# An antibody Fv against ribosomal protein bS16

The starting design is an antibody Fv modelled against the strands and adjoining loops of small ribosomal subunit protein bS16, from an unclassified member of candidate division Zixibacteria. Every structure and outcome here is computed, and none comes from a measurement.

Target: MSVKLRLHRMGSKRRPFYRIVATDSRNRRDGRFIEVVGQYHPISKPPVFDVNQERVFYWLKTGSQPSQTVSSLLKQTGVWNKWLKLKKGESVSEMEVKKEVRQTSRKKSKKKQAKPEQATEAKA

Starting design: VH: QVQLVQSGAEVKKPGASVKVSCKAFGYTFRFYFIHWVRQAPGQGLEWVGWIDAVFGQTRYAQKFQGRVTMTRDTSISTAYMELSRLRSDDTAVYYCARDNDQGGMALASWGQGTMVTVSS VL: DIQMTQSPSSVSASVGDRVTIACQASQYIDDFLNWYQQRPGKAPQLLIYKASSLESGVPSRFSGSGSGTDFTLTINSLQPEDFATYYCQQGYDDIFTFGGGTKLEIK

Computed backbone of the complex, before any changes:
Amino acid sequence: MSVKLRLHRMGSKRRPFYRIVATDSRNRRDGRFIEVVGQYHPISKPPVFDVNQERVFYWLKTGSQPSQTVSSLLKQTGVWNKWLKLKKGESVSEMEVKKEVRQTSRKKSKKKQAKPEQATEAKA
Amino acid sequence: QVQLVQSGAEVKKPGASVKVSCKAFGYTFRFYFIHWVRQAPGQGLEWVGWIDAVFGQTRYAQKFQGRVTMTRDTSISTAYMELSRLRSDDTAVYYCARDNDQGGMALASWGQGTMVTVSS
Amino acid sequence: DIQMTQSPSSVSASVGDRVTIACQASQYIDDFLNWYQQRPGKAPQLLIYKASSLESGVPSRFSGSGSGTDFTLTINSLQPEDFATYYCQQGYDDIFTFGGGTKLEIK
């Protein structure tokens, strides 16, 4: 079974927040999930991403793939770097992580380009 | 496997305060909201408020604004609700509840309830 | 605040009957509508979340439908244990509200 680490939307559209969930890759969006491993508050000041590191590392050890957004948040907080060192057998006991992350814009051009081209649109 | 265990019944006089505790088991406490819901004898359910366990952020029903304070101690996975300036119509069973994993902001797990009696 | 109006306030029915309970929100709440059962002297129990999703362990004779402002809970083939009070609750706003309840009584 392939397990993914994904955002699961909570709260209303006006005040969204997310949980980070481990889910079977065969499940779509609102399907069943295995466990909650974190919380993400994109509109708090500052935005916060907080995970149970032990559970995240467990799933990563089993080959779970974080979504693009979860991966970015893991990198911003230093959790991903800690994982990479753990994966190499290096000591991580002195490594600190943070919970504050960058604010994400809902109106960025990436959203307006919901279907990004894989090849450059170079029409002469 | 989620379990919420509340403190015992309280008898209070008008004008006093009461603080009810709710200890959580079986999940990562800080990732969930704790809600407080009360029910006066013979009456329906009344939402009092919620607390976000990770940040301590709260929201209260307007009726309780200024009289209720919700807190938590993440080190012992415990939420608290304190209601001040009690009056006889605050007599009720007070429940804590955790929101569900799946969405809708539904209250999937409930404590056993704490009876608070306010009488002269 | 978003007001939740339940109807009827009570209903009498027999074992085996089909019962529907309505819940109307004063504003749009998408599908953020949840249903609870409360037996006398017990804490409420979640039956349905997000309007139509059945909570784990709840019998399939319970079903929910609706979105926006109008919602229904349906109980097919009532059992003796289904005689209880039922509440709807919206989770759309920061301020949650319950409906007034519907008491389902044995006829």
């Amino acid at each position: 079974m392939s397990v993914k680490l994904r955002l699961h939307r909570m709260g209303s559209k006006r005040r969204p927040f997310y949980r980070i969930v481990a889910t079977d890759s065969r499940n779509r969006r609102d399907g069943r999930f295995i466990e909650v491993v974190g919380q993400y508050h994109p509109i708090s000041k500052p935005p916060v991403f907080d995970v149970n590191q032990e559970r995240v590392f467990y799933w990563l050890k089993t080959g779970s793939q974080p979504s693009q957004t979860v991966s970015s948040l893991l990198k911003q907080t230093g959790v991903w770097n800690k994982w990479l060192k753990l994966k190499k057998g290096e000591s991580v006991s002195e490594m600190e992580v943070k919970k504050e992350v960058r604010q994400t814009s809902r109106k960025k051009s990436k959203k307006k380009q919901a279907k990004p081209e894989q090849a450059t649109e170079a029409k002469a | 496997q989620v379990q919420l265990v509340q403190s015992g019944a309280e008898v209070k006089k008008p004008g006093a305060s009461v603080k009810v505790s709710c200890k959580a088991f079986g999940y990562t406490f800080r990732f969930y909201f704790i809600h407080w819901v009360r029910q006066a004898p013979g009456q329906g359910l009344e939402w009092v408020g919620w607390i976000d366990a990770v940040f301590g952020q709260t929201r209260y029903a307007q009726k309780f604004q200024g009289r209720v304070t919700m807190t938590r101690d993440t080190s012992i996975s415990t939420a608290y609700m304190e209601l001040s300036r009690l009056r006889s119509d605050d007599t009720a069973v007070y429940y804590c509840a955790r929101d569900n994993d799946q969405g809708g902001m539904a209250l999937a797990s409930w404590g056993q309830g704490t009876m608070v009696t306010v009488s002269s | 605040d978003i007001q939740m109006t339940q109807s009827p306030s009570s209903v009498s029915a027999s074992v085996g009957d089909r019962v529907t309970i309505a819940c109307q929100a004063s504003q749009y709440i998408d599908d953020f509508l949840n249903w609870y059962q409360q037996r006398p002297g017990k804490a409420p129990q979640l039956l349905i979340y997000k309007a139509s999703s059945l909570e784990s362990g709840v019998p399939s004779r319970f079903s929910g439908s609706g979105s926006g402002t109008d919602f229904t809970l349906t109980i097919n083939s009532l059992q003796p244990e289904d005689f209880a009070t039922y509440y709807c609750q919206q989770g759309y706003d920061d301020i949650f509200t319950f409906g007034g309840g519907t008491k389902l009584e044995i006829k």

Numbering is sequential along each chain, and binder residues are labelled heavy or light.

Heavy F31 lies against target V36 to G38 and D50 to N52. Heavy Y32, D99 and N100 gather around target R19, heavy R30 forms a salt bridge with target D50, and the light chain reaches target G11, S12 and R15. Each trial makes one change to the parent, the best design so far.

## CDR-H1 and the base of CDR-H3

When heavy Y32F is introduced into the parent, predicted binding holds steady. Either ring rests against target R19 and V36, suggesting that the tyrosine hydroxyl adds little. Heavy W50 also picks up a contact with target R15, with no evident benefit. The parent stays.

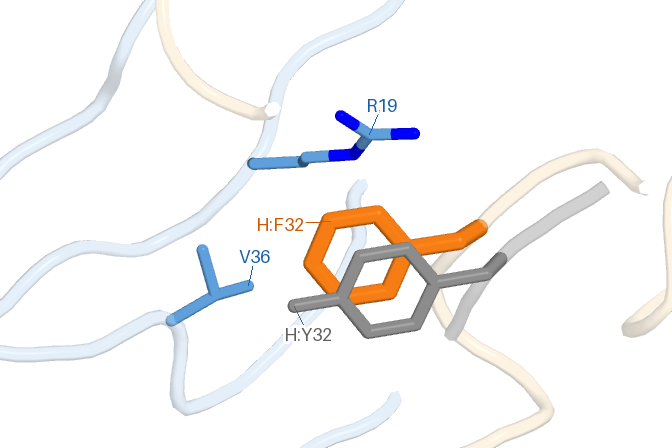
Heavy Y32F is shown with the old side chain in gray, the new one in orange, and target R19 and V36 in blue. Dashes in these pictures mark polar contacts in a single prediction; a bond that most other predictions lack is treated as absent in the text.

With heavy A108G, the binder is predicted to grip the target about as well as before. Neither residue makes a lasting contact with the target, so the lost methyl group probably matters little to the interface. Alanine is retained.

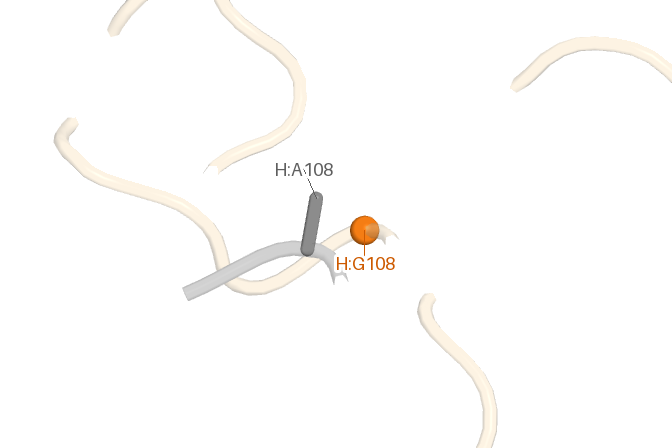
Heavy A108G is shown with no target residue near enough to draw.

For heavy Y32E, the computed verdict is strongly detrimental. The ring that covers target R19 and V36 is gone, and the variant cannot be placed reliably. Glutamate might seem a natural partner for arginine, but the tolerance of phenylalanine suggests that this site needs a broad, flat packing surface. Tyrosine stays.

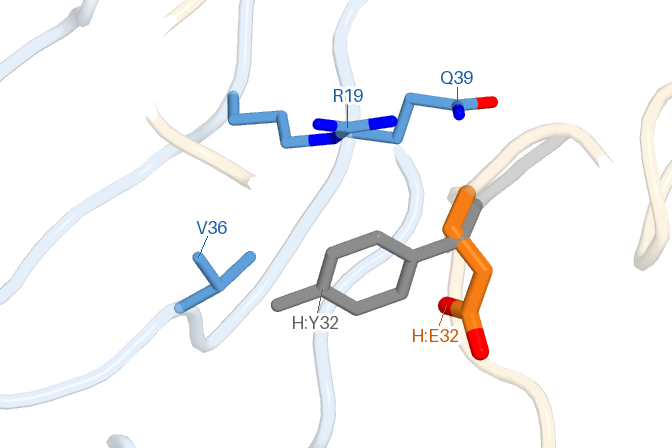
Heavy Y32E is laid onto the parent's pose beside target R19, V36 and Q39.

## CDR-H3 against target F33

When heavy D101I enters the parent, predicted binding declines. The aspartate sits against target F33 and V36, whereas the variant has no dependable pose from which to read contacts. Although those neighbours are hydrophobic, isoleucine's bulky, beta-branched shape may fit the loop poorly. The change is dropped.

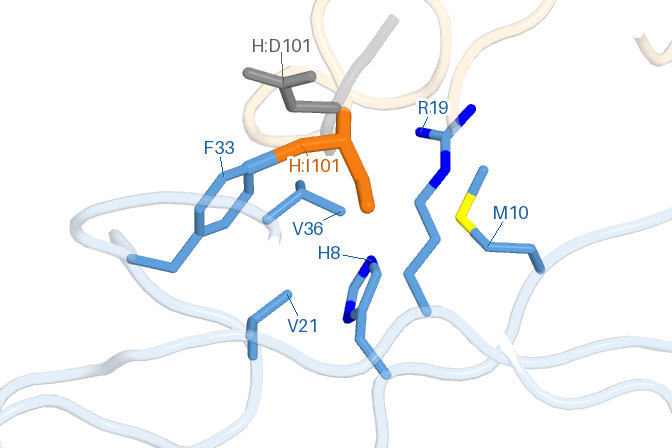
Heavy D101I is shown among target H8, M10, R19, V21, F33 and V36.

With heavy D101A, the modelled grip is about the same. Alanine keeps the contact with target F33 and gives up the one with V36, so neither that second contact nor the negative charge appears essential. The parent is unchanged.

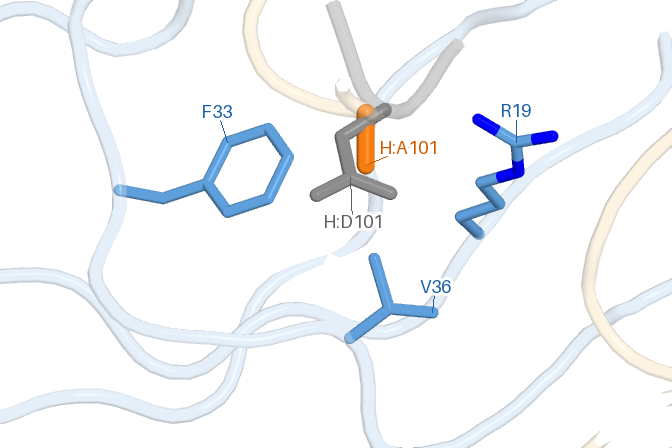
Heavy D101A is shown beside target R19, F33 and V36.

Heavy D101P is predicted to be inconsequential. Proline also touches only target F33, and heavy F31 loses its backbone hydrogen bond to target Q39. Together, these substitutions suggest that compactness matters more here than polarity. Aspartate remains.

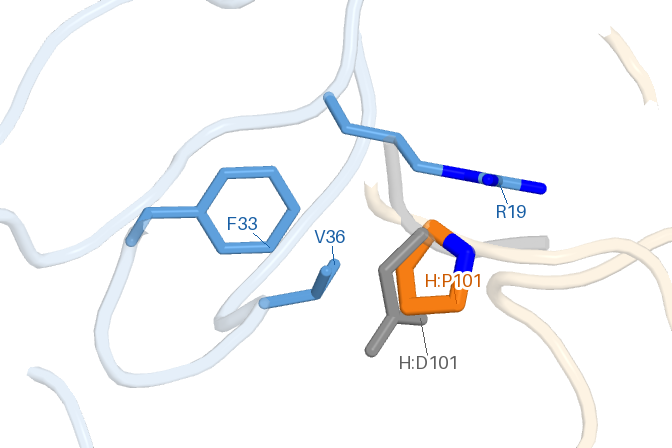
Heavy D101P is shown with target R19, F33 and V36.

When heavy Q102Y is introduced, computed binding stays level. Glutamine already leans on target F33, and tyrosine does so too while reaching target G31. The extra aromatic surface brings no clear advantage, and glutamine is kept.

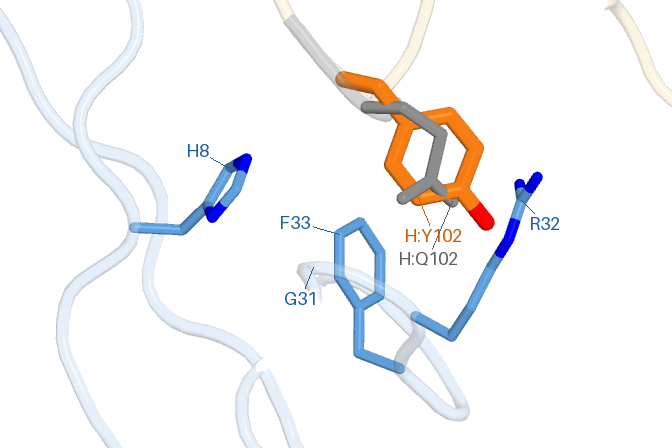
Heavy Q102Y is shown near target H8, G31, R32 and F33.

## CDR-H2 and CDR-L3

With heavy V54Y, the binder is predicted to grip the target far better. Valine only grazes target Q39, while tyrosine lies against Q39, V48 and D50 and hydrogen-bonds to D50. The ring probably covers strand surface that valine cannot reach, with the hydroxyl well suited to a carboxylate partner. The pose shifts, costing heavy R30 its packing against target D50 and light D94 its packing against target R15. This variant becomes the parent.

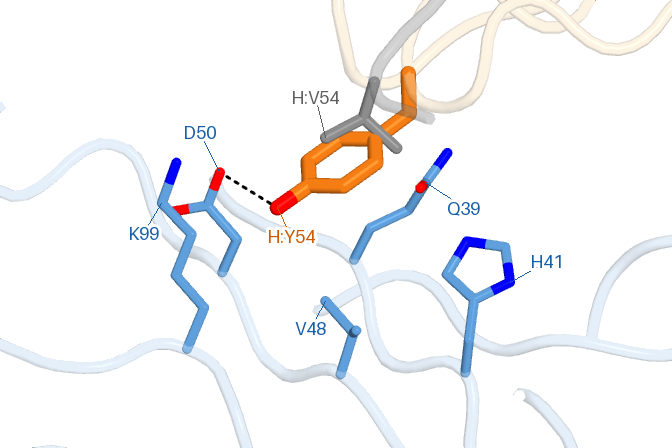
Heavy V54Y is shown with target Q39, H41, V48, D50 and K99.

For light Y92W, the computed effect is negligible. In the new parent, this tyrosine has no persistent target contact. Tryptophan makes a hydrogen bond to target S12, but through its backbone, so the larger ring seems to find nothing to hold. The change is not kept.

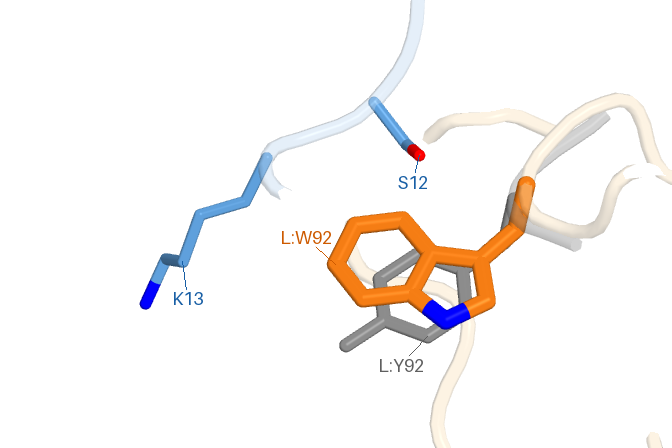
Light Y92W is shown beside target S12 and K13.

When heavy Y54R is introduced into the parent, predicted binding weakens. Arginine forms a salt bridge with target D50, but gives up the ring's packing and brings a positive charge close to target K99. Contacts return between heavy R30 and target D50, and from light F32 and Y92 to target S12, apparently without compensating. A salt bridge has to be weighed against its surroundings and what it replaces. Tyrosine stays.

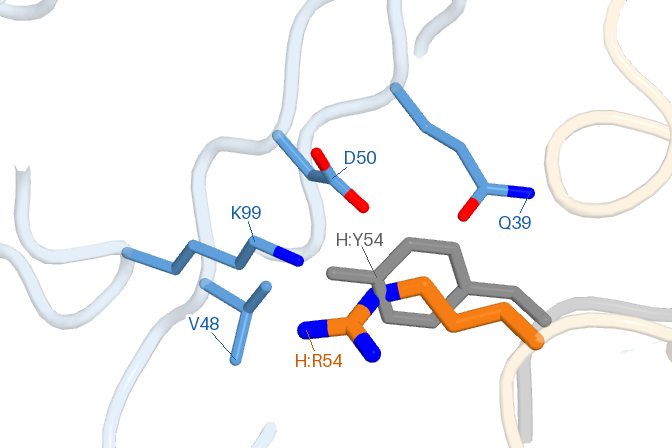
Heavy Y54R is shown with target Q39, V48, D50 and K99.

With light D94S, the expected grip is worse. Aspartate only brushes target S12 in the parent, and serine only brushes target A124. Heavy F31 loses its backbone hydrogen bond to target Q39, but that loss carries no clear penalty with heavy D101P. The contacts leave this result unexplained, and aspartate is retained.

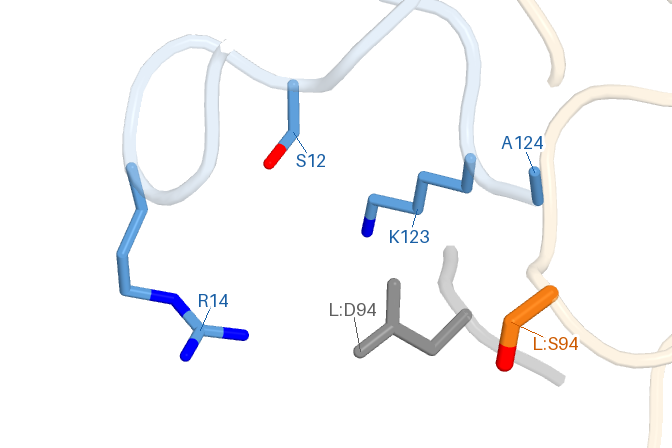
Light D94S is shown near target S12, R14, K123 and A124.

## CDR-H1 beside target N52

Heavy T28Y is predicted to be detrimental. In the parent, threonine hydrogen-bonds to target N52, and tyrosine trades that bond for packing against target N52, R55 and K123. The pose shifts: heavy R30 and Y54 meet target A119, heavy R72 pairs with target E117, and heavy F31 again loses its bond to target Q39. Most of the new contacts involve the target's highly charged C-terminal stretch, which may be too flexible to repay the loss of threonine's bond. The parent stays.

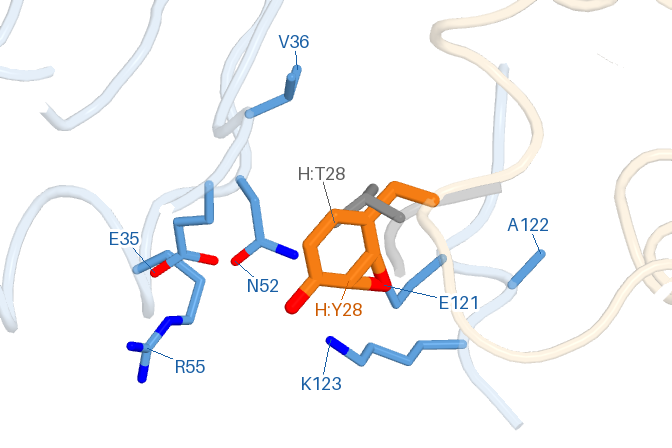
Heavy T28Y is shown with target E35, V36, N52, R55 and E121 to K123.

## CDR-H3 beside target M10 and G11

When heavy G103S is introduced, predicted binding improves. Glycine has no stable target contact, and serine only skims target M10. The pose shifts, however, and heavy Q102 gains a backbone hydrogen bond to target H8 while heavy F31 loses its bond to target Q39. Serine allows fewer backbone conformations than glycine, so it may help indirectly by settling the loop. This variant becomes the parent.

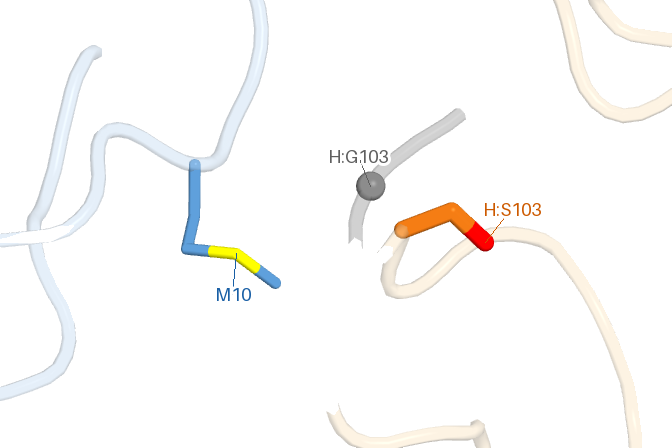
Heavy G103S is shown beside target M10.

With heavy G104E, the binder grips the target better in the model. Glycine makes only glancing contact with target M10 and R19. Glutamate rests against target G11 and hydrogen-bonds to its backbone. A carboxylate is a good acceptor for a backbone NH, and this bond plausibly anchors the two loops together. The change is carried forward.

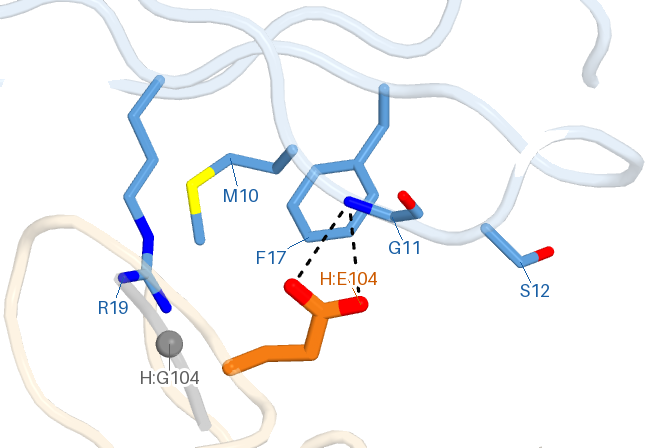
Heavy G104E is shown with target M10, G11, S12, F17 and R19.

For heavy E104D, the predicted verdict is neutral. The shorter aspartate keeps the bond to the backbone of target G11, moves its packing to target M10 and adds a salt bridge with target R15. The shared backbone bond may be what counts, since the added charge pair brings no net gain. Glutamate remains.

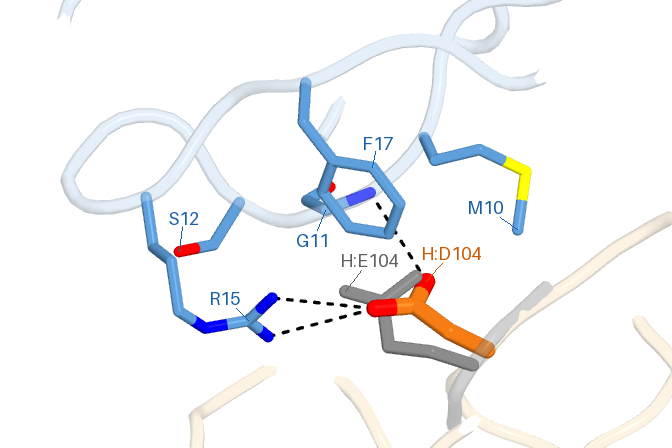
Heavy E104D is shown with target M10, G11, S12, R15 and F17.

## The whole interface

The best design overall carries heavy V54Y, G103S and G104E. It is predicted to bind far better than the starting design, and its interface is modelled with confidence.

Final design: VH: QVQLVQSGAEVKKPGASVKVSCKAFGYTFRFYFIHWVRQAPGQGLEWVGWIDAYFGQTRYAQKFQGRVTMTRDTSISTAYMELSRLRSDDTAVYYCARDNDQSEMALASWGQGTMVTVSS VL: DIQMTQSPSSVSASVGDRVTIACQASQYIDDFLNWYQQRPGKAPQLLIYKASSLESGVPSRFSGSGSGTDFTLTINSLQPEDFATYYCQQGYDDIFTFGGGTKLEIK

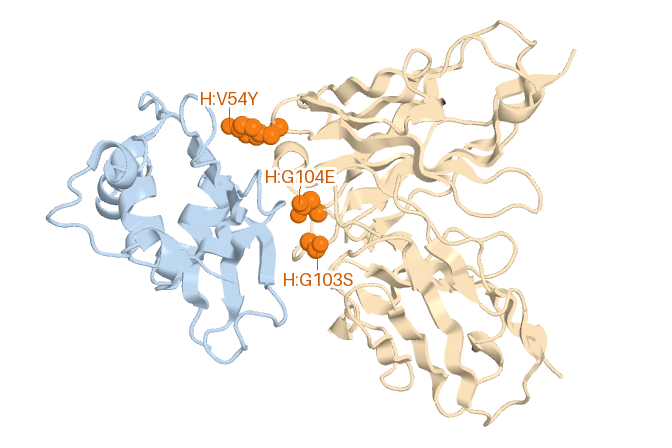
The final complex is shown with the target in pale blue, the binder in pale orange and the side chains that differ from the start as orange spheres.

The predictions favor a binder whose heavy chain lays aromatic rings across the target's strands. Heavy F31 covers target V37 to Q39, D50 and V51, while heavy F33 and F55 meet target F17 and H41, respectively. Tyrosine or phenylalanine suits heavy position 32, against target R19 and V36. Tyrosine at heavy position 54, combining packing with a hydrogen bond to target D50, gives the largest predicted gain.

Around those rings, the predictions favor a compact residue at heavy 101, serine over glycine at heavy 103, and either acidic side chain at heavy 104 to meet the backbone of target G11. They also favor keeping heavy T28 and, for unclear reasons, light D94. The salt bridges from heavy R30 to target D50 and from heavy D99 to target R19 persist, although no trial tests them.

The changes to avoid are those that swap a well-packed ring for a charge, as in heavy Y32E and Y54R, or add the bulk of isoleucine at heavy 101 or tyrosine at heavy 28.